Interviewer: The starting design is a 64-residue helical minibinder against a catechol 2,3-dioxygenase-like lactoylglutathione lyase family enzyme from Betaproteobacteria.

Target: MNPLSASSVTCMLPVKDLDRARRFYEDALGLEPLGAKPDGKFIYRCGGTELALFPKPEGTKAEHTAVSFRVDHISESVAALKKRGVRFADYDFPGLKTVEHVCVLGSEKAAWFEDPEGNILCLHEDIA

Starting binder: SPQLMREYAELSKKAVELFIAKMNGNTAKAEKLKAEIRKMLKDNKKHFKIMTESQTKGLDKLLQ

Predicted starting complex, target first:
């Protein structure tokens, strides 16, 4: 018996300013809105999952990746998001170097950015 | 200068360790590394004149 293996996941992200966050997720990231819930959360469809924004006055203090979006062609996704105003983090140290905002980390390529609420987001592409 | 290169190499190693600590959610280690890096920057200002703009921006991001 695998109780949750067929269940989908809803990713929960805290936001200080829901209107500002919605503009980012809708206009910059292009996510499909599913609508508000009675408790004040706002839901997006994202592939086979959901991403929920919930109001939290203090926002986030997390310094780890909150959500990573799996993409097929990371350099194309980076270019498209930059054109929509997303700013990517860059690093240039031995073992941690981005080229055109993309870093190779073992079995994947990755690119990091933030939403306006301070949530750390990532794009990743699996290396076959 | 050999001393400058050794201290830059140490800074770089700590910067990567800080990135990993942040990614692993190890907040205590991340804060310790930030303090160590800030001290190195304060104590050895001349070592950081050789950093590129990209390296400086990346380090500033890690230290946030």
């Amino acid at each position: 018996m695998n109780p949750l293996s067929a269940s989908s996941v809803t990713c929960m992200l805290p936001v200080k300013d829901l209107d500002r966050a919605r503009r980012f997720y809708e206009d910059a990231l292009g996510l499909e809105p599913l609508g508000a819930k009675p408790d004040g959360k706002f839901i997006y469809r994202c592939g086979g999952t959901e991403l929920a924004l919930f109001p939290k006055p203090e926002g986030t203090k997390a310094e780890h990746t909150a959500v990573s979006f799996r993409v097929d062609h990371i350099s194309e996704s980076v270019a498209a998001l930059k054109k929509r105003g997303v700013r990517f983090a860059d690093y240039d140290f031995p073992g941690l170097k981005t080229v055109e905002h993309v870093c190779v980390l073992g079995s994947e390529k990755a690119a990091w950015f933030e939403d306006p609420e301070g949530n750390i987001l990532c794009l990743h592409e699996d290396i076959a | 200068s050999p001393q400058l290169m050794r201290e830059y190499a140490e800074l770089s190693k700590k910067a990567v360790e800080l990135f990993i600590a942040k990614m692993n959610g190890n907040t205590a280690k991340a804060e310790k590394l930030k303090a160590e890096i800030r001290k190195m920057l304060k104590d050895n200002k001349k070592h950081f004149k050789i950093m590129t703009e990209s390296q400086t921006k990346g380090l500033d991001k890690l230290l946030q």

How does it sit?

Designer: On binder helix 1, Phe19 lies against the target's Tyr91, Leu96 and Trp112, and Ala15 against its Phe93. Binder Lys22 and Lys34 form salt bridges with target Glu63, which also has the binder's like-charged Glu31 nearby. On helix 4, Gln55, Leu59 and Leu62 meet target Asp92, Phe93 and Tyr91 respectively, while Lys61 pairs with target Glu114. All structures and binding effects here are computed, not measured, and may be mistaken.

Interviewer: Binder Leu62 rests on target Tyr91. Should I expect Leu62→Met to leave binding intact, or change it?

Designer: Change it, for the worse, by prediction. Methionine reaches both Tyr91 and Phe93 on the target, but its flexible chain may cost more to hold still than branched leucine.

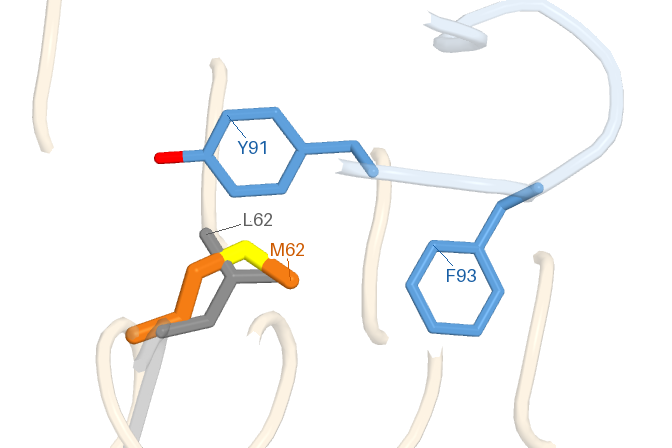
Leu62→Met beside target Tyr91 and Phe93, with the old side chain gray, the new one orange and target residues blue. Throughout, dashed lines are the polar contacts of just the one model drawn; the text follows the consensus of the predictions, so the two can differ.

Interviewer: Lys22 has that salt bridge to target Glu63. Is the Lys22→Gln mutant a stronger binder than the working design, or a weaker one?

Designer: A weaker one, as modelled. Glutamine still touches Glu63, but the charge pairing is gone, which probably explains the loss.

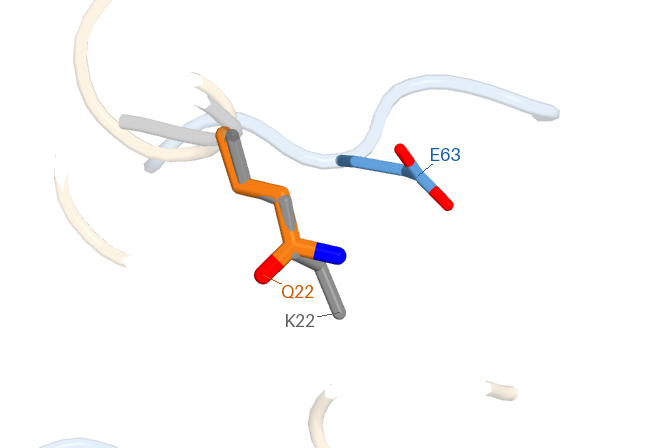
Lys22→Gln beside target Glu63.

Interviewer: Ser54 grazes target Asp90 and Asp92. What's the predicted effect of Ser54→Asp?

Designer: Neutral. The new carboxylate sits near the like charge of Asp90, yet shows no clear penalty, perhaps because water screens the repulsion.

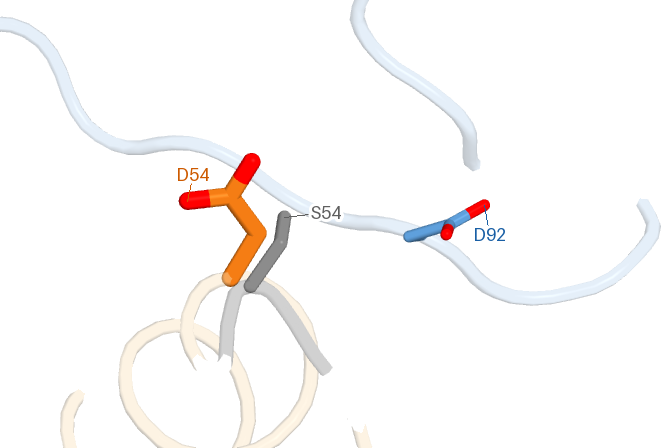
Ser54→Asp beside target Asp92.

Interviewer: Phe19 nestles against target Tyr91, Leu96 and Trp112. Sort Phe19→Glu into a bin: stronger binder, weaker binder, or no change.

Designer: Weaker binder, by a large predicted margin, and with no reliable placement on the target. A charged group is likely a poor substitute for a ring against these largely nonpolar side chains.

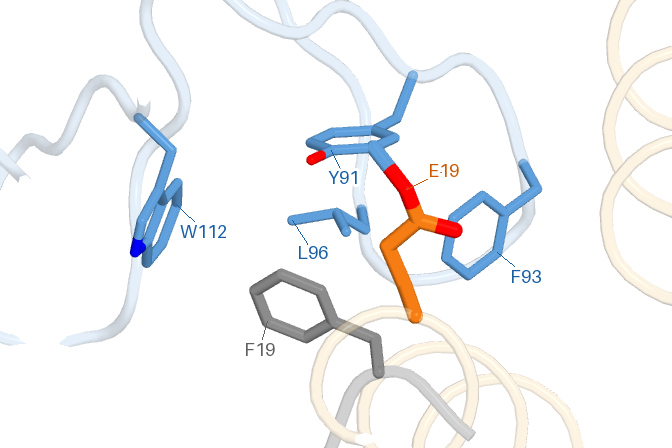
Phe19→Glu with target Tyr91, Phe93, Leu96 and Trp112.

Interviewer: Ala15 touches target Phe93. Should I expect Ala15→Ser to leave binding intact, or change it?

Designer: Change it, greatly for the better in the prediction, so this becomes the working design. Serine still touches Phe93, but the binder shifts, bringing its Tyr8, Leu11 and Ser12 onto target Pro94. Target Glu63 loses its contact and salt bridge with Lys22, but also its unfavorable closeness to Glu31. The gain plausibly comes from this new seating, though the contacts don't show why a hydroxyl prompts it.

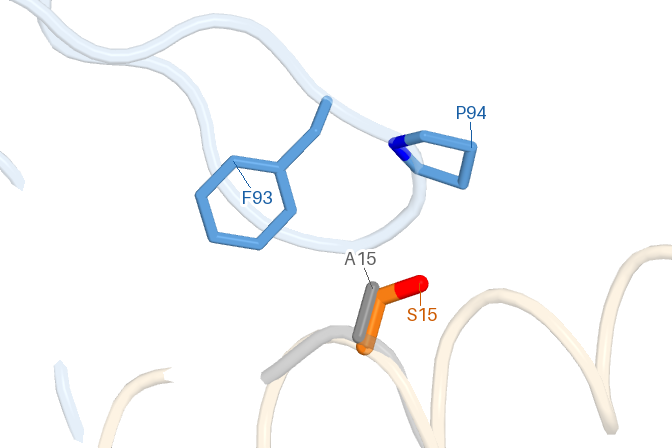
Ala15→Ser with target Phe93 and Pro94, the old binder laid onto the new pose.

Interviewer: Binder Met23 now leans on target Trp112 and shares a backbone-to-backbone hydrogen bond with target Thr65. Does Met23→Lys make a stronger binder or a weaker one?

Designer: A stronger one, by prediction, and Lys23 joins Ser15 in the working design. Both contacts survive, and a hydrogen bond to target Tyr91 appears. Lysine's long hydrocarbon stem probably stands in for methionine, while its amine offers a hydrogen-bond donor that methionine's side chain lacks.

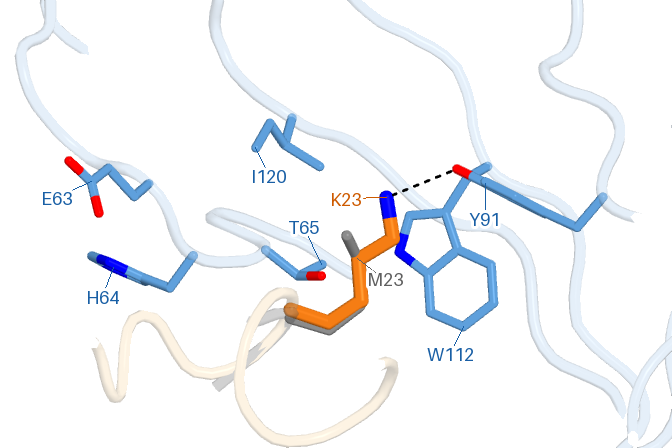
Met23→Lys with target residues including Thr65, Tyr91 and Trp112.

Interviewer: Gln3 has no lasting contact with the target. What's the expected effect of Gln3→Glu?

Designer: Neutral. Glutamate doesn't engage the target either, so Gln3 stays.

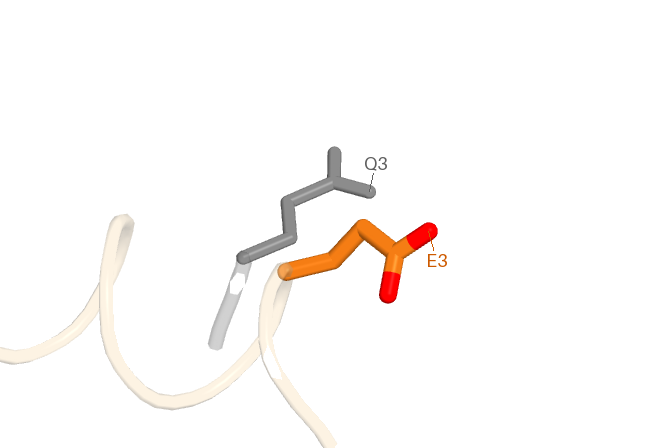
Gln3→Glu, with no target residue close enough to draw.

Interviewer: Met51, in a binder loop, lies against target Pro94. Where does Met51→Leu belong: stronger, weaker, or no change?

Designer: No change is predicted. The shorter leucine only brushes Pro94, suggesting that this particular contact contributes little.

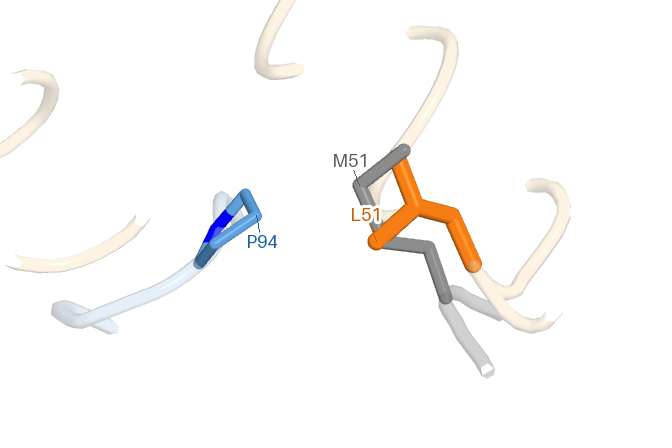
Met51→Leu beside target Pro94.

Interviewer: Tyr8 also sits on target Pro94. Would Tyr8→Phe leave binding intact, or change it?

Designer: Leave it intact, as modelled. Phenylalanine keeps the contact, so the ring seems sufficient without its hydroxyl.

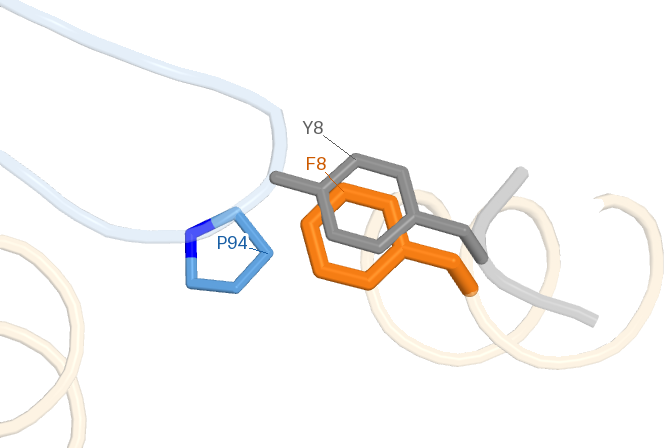
Tyr8→Phe beside target Pro94.

Interviewer: Gln55 now rests on target Phe93. Which describes the Gln55→Asp mutant: stronger than the working design, or weaker?

Designer: Weaker, in the prediction. Aspartate touches target Pro94 instead and lies near negatively charged target Asp92, while binder Met51 comes off Pro94. Repulsion and lost packing may both contribute.

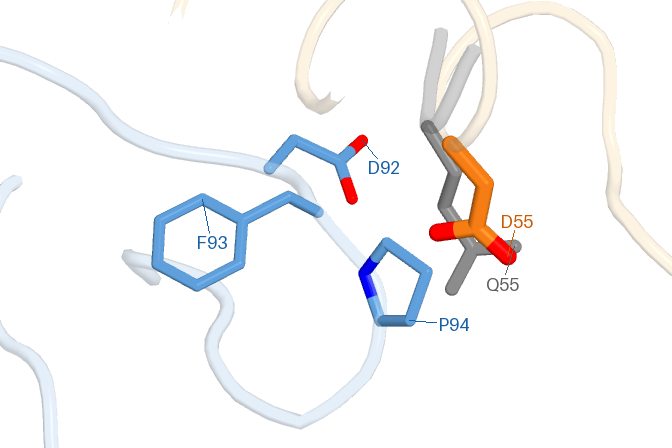
Gln55→Asp with target Asp92, Phe93 and Pro94.

Interviewer: Asn24 just skims target His64. What's the computed effect of Asn24→Tyr?

Designer: Neutral. Tyrosine also only skims His64, so its ring seems to find little to hold. Binder Lys23 gains a hydrogen bond involving the backbone with target Thr65, without evident benefit.

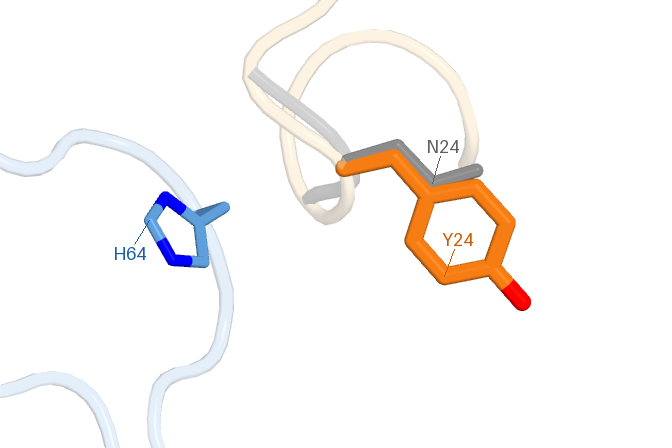
Asn24→Tyr beside target His64.

Interviewer: In the current pose, Ser54 hydrogen-bonds to target Asp92. Sort Ser54→Gln: stronger, weaker, or no change.

Designer: No change in predicted binding. Glutamine loses the bond and hardly meets Asp92. Water may readily replace serine as the partner.

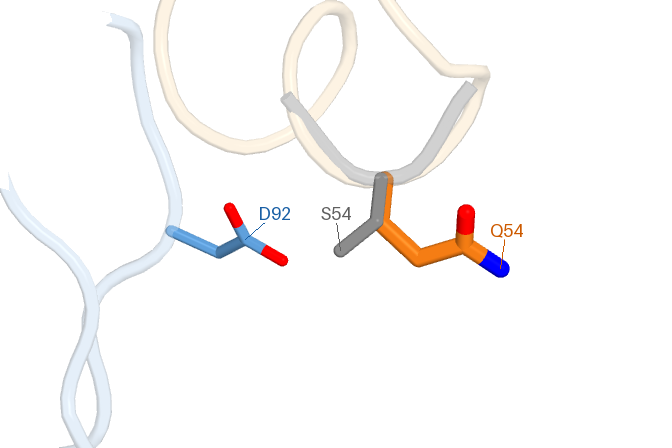
Ser54→Gln beside target Asp92.

Interviewer: Phe19 now sits among target Tyr91, Phe93, Leu96, Leu105 and Trp112. Should I expect Phe19→Asp to preserve binding, or change it?

Designer: Change it, much for the worse, by prediction. No dependable pose emerges. As with glutamate, the likely costs are losing the ring's packing and stripping water from a charge in a hydrophobic pocket.

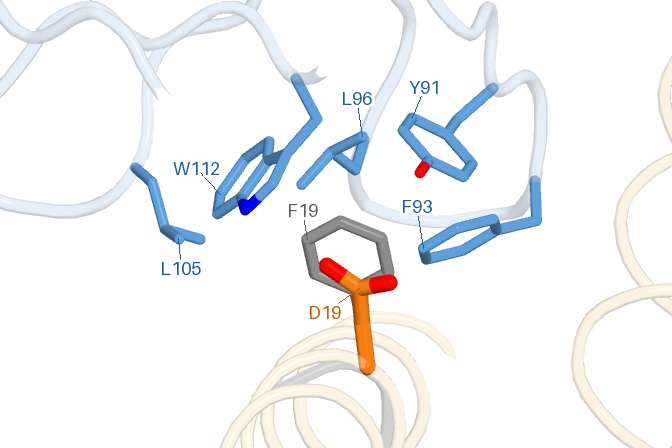
Phe19→Asp laid onto the earlier design's pose, with target Tyr91, Phe93, Leu96, Leu105 and Trp112.

Interviewer: Leu11 contacts target Pro94. Is the Leu11→Gln mutant stronger or weaker?

Designer: Neither; it is expected to bind equivalently. Glutamine still meets Pro94, although binder Ile20 loses touch with target Leu105. Position 11 may be exposed enough to accept a polar tip.

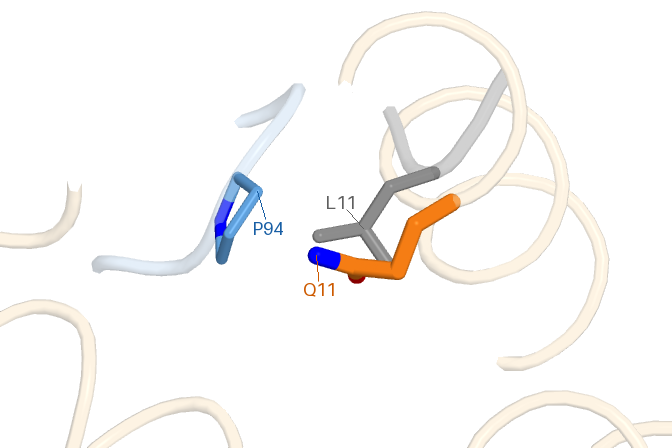
Leu11→Gln beside target Pro94.

Interviewer: Back to Gln55, against target Phe93. What's the effect of Gln55→Arg?

Designer: Strongly negative, as computed. Arginine gives up Phe93 and only grazes target Pro94, and binder Ser54 loses its hydrogen bond to target Asp92. That bond seemed dispensable earlier. Since both charges fare poorly at position 55, losing glutamine's fit against Phe93 is the likelier shared cause.

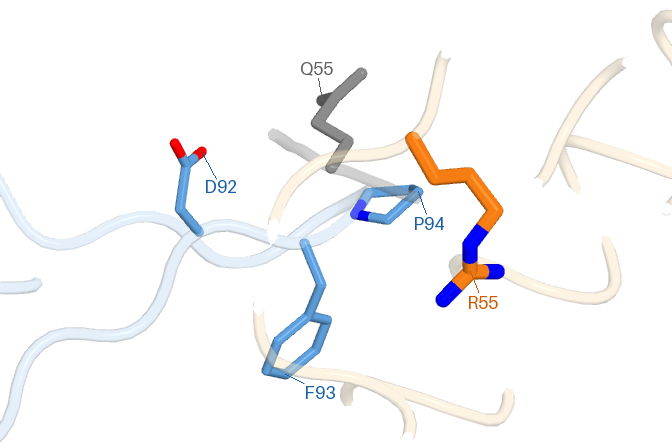
Gln55→Arg with target Asp92, Phe93 and Pro94.

Interviewer: The working design still has Ser54 bonded to target Asp92. Which bin takes Ser54→Ala: stronger, weaker, or no change?

Designer: No change, by prediction. Alanine has no hydroxyl and scarcely reaches Asp92, further suggesting that the bond is optional.

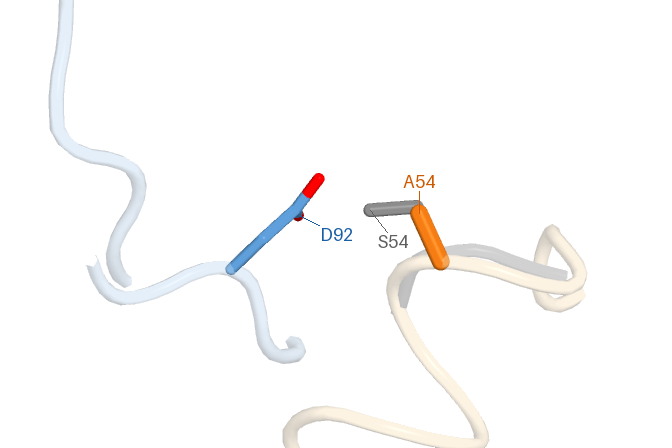
Ser54→Ala beside target Asp92.

Interviewer: Phe19 occupies that pocket of target aromatics and leucines. Would Phe19→Trp leave binding intact, or change it?

Designer: Change it, sharply for the worse in the prediction, and the binder can't be placed with any certainty. Tryptophan's larger ring system may not fit, so size and shape appear to matter alongside hydrophobicity.

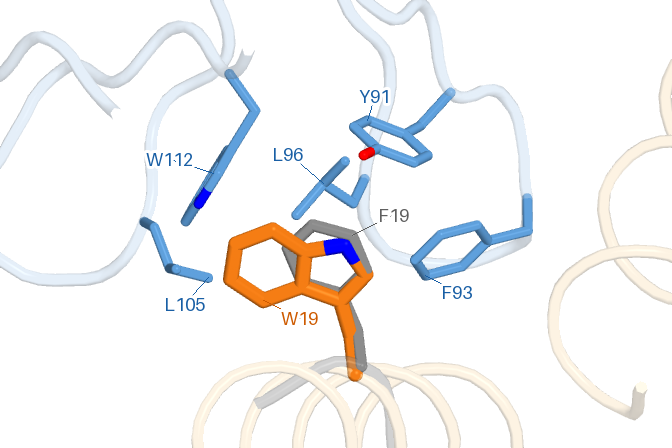
Phe19→Trp laid onto the earlier design's pose, with target Tyr91, Phe93, Leu96, Leu105 and Trp112.

Interviewer: Ser15 lies against target Phe93. With Lys23 in place, does the reverse mutation, Ser15→Ala, give a stronger binder or a weaker one?

Designer: A far weaker one, as modelled, with no trustworthy pose. That supports the idea that serine favors the shifted seating, and that Lys23 can't make up for its absence.

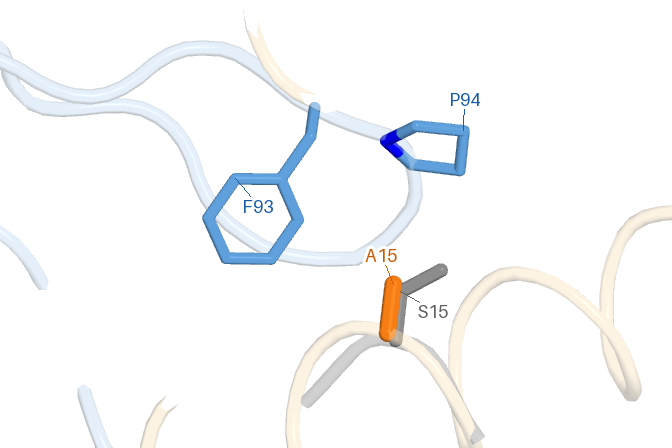
Ser15→Ala laid onto the earlier design's pose, with target Phe93 and Pro94.

Interviewer: Gly25, in the loop after helix 1, lightly brushes target His64. What's the effect of Gly25→Pro?

Designer: Strongly negative, by prediction. Proline makes fuller contact with His64, so the contacts don't explain it. Its rigid ring may forbid a backbone turn that glycine allows.

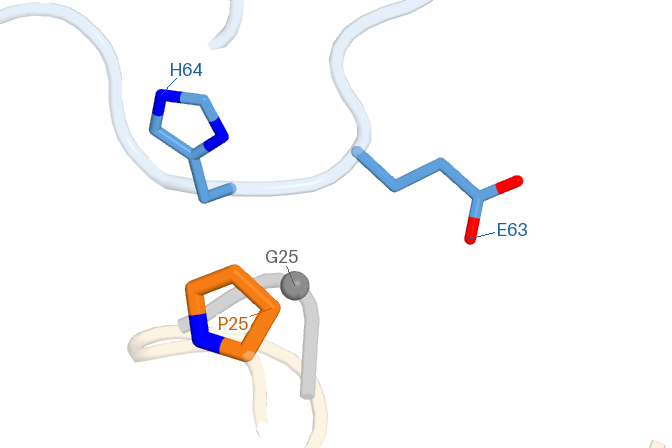
Gly25→Pro beside target Glu63 and His64.

Interviewer: Which design comes out best overall?

Designer: Ala15→Ser/Met23→Lys, which has a confidently modelled interface and is predicted to bind far better than the start.

Final binder: SPQLMREYAELSKKSVELFIAKKNGNTAKAEKLKAEIRKMLKDNKKHFKIMTESQTKGLDKLLQ

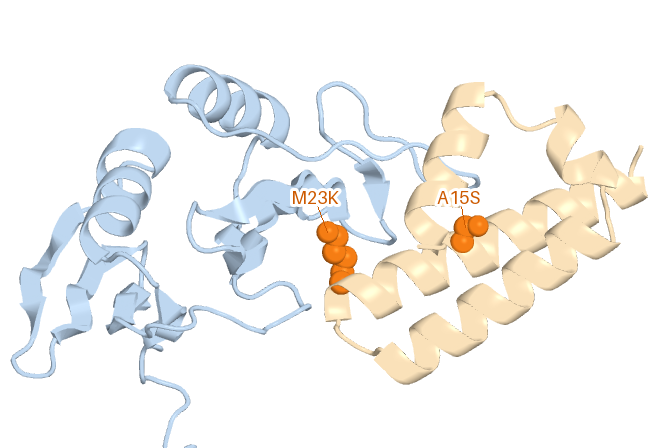
The final complex, with the target pale blue, the binder pale orange and the side chains from Ala15→Ser/Met23→Lys as orange spheres.

Interviewer: So what does this target want from a binder?

Designer: The predictions favor a close fit around the target loop from Tyr91 to Leu96 and the neighboring strand residues Leu105 and Trp112. At the center they favor phenylalanine at binder position 19, flanked by serine at 15 against Phe93 and lysine at 23, which lies on Trp112 and bonds to Tyr91. Neutral glutamine is preferred at 55, also against Phe93.

Around that core, binder Tyr8, Leu11, Ser12, Met51 and Leu59 gather on target Pro94, while Val16, Ile20 and Leu62 meet target Gly95, Leu105 and Phe93 respectively. Binder positions 3, 8, 11, 24, 51 and 54 tolerate the mutations tried, with no predicted gain.

The predictions argue against an acid or a bulkier ring at 19, alanine at 15, aspartate or arginine at 55, and proline at 25. Methionine at 62 and glutamine at 22 are also disfavored, though that evidence comes only from the starting pose.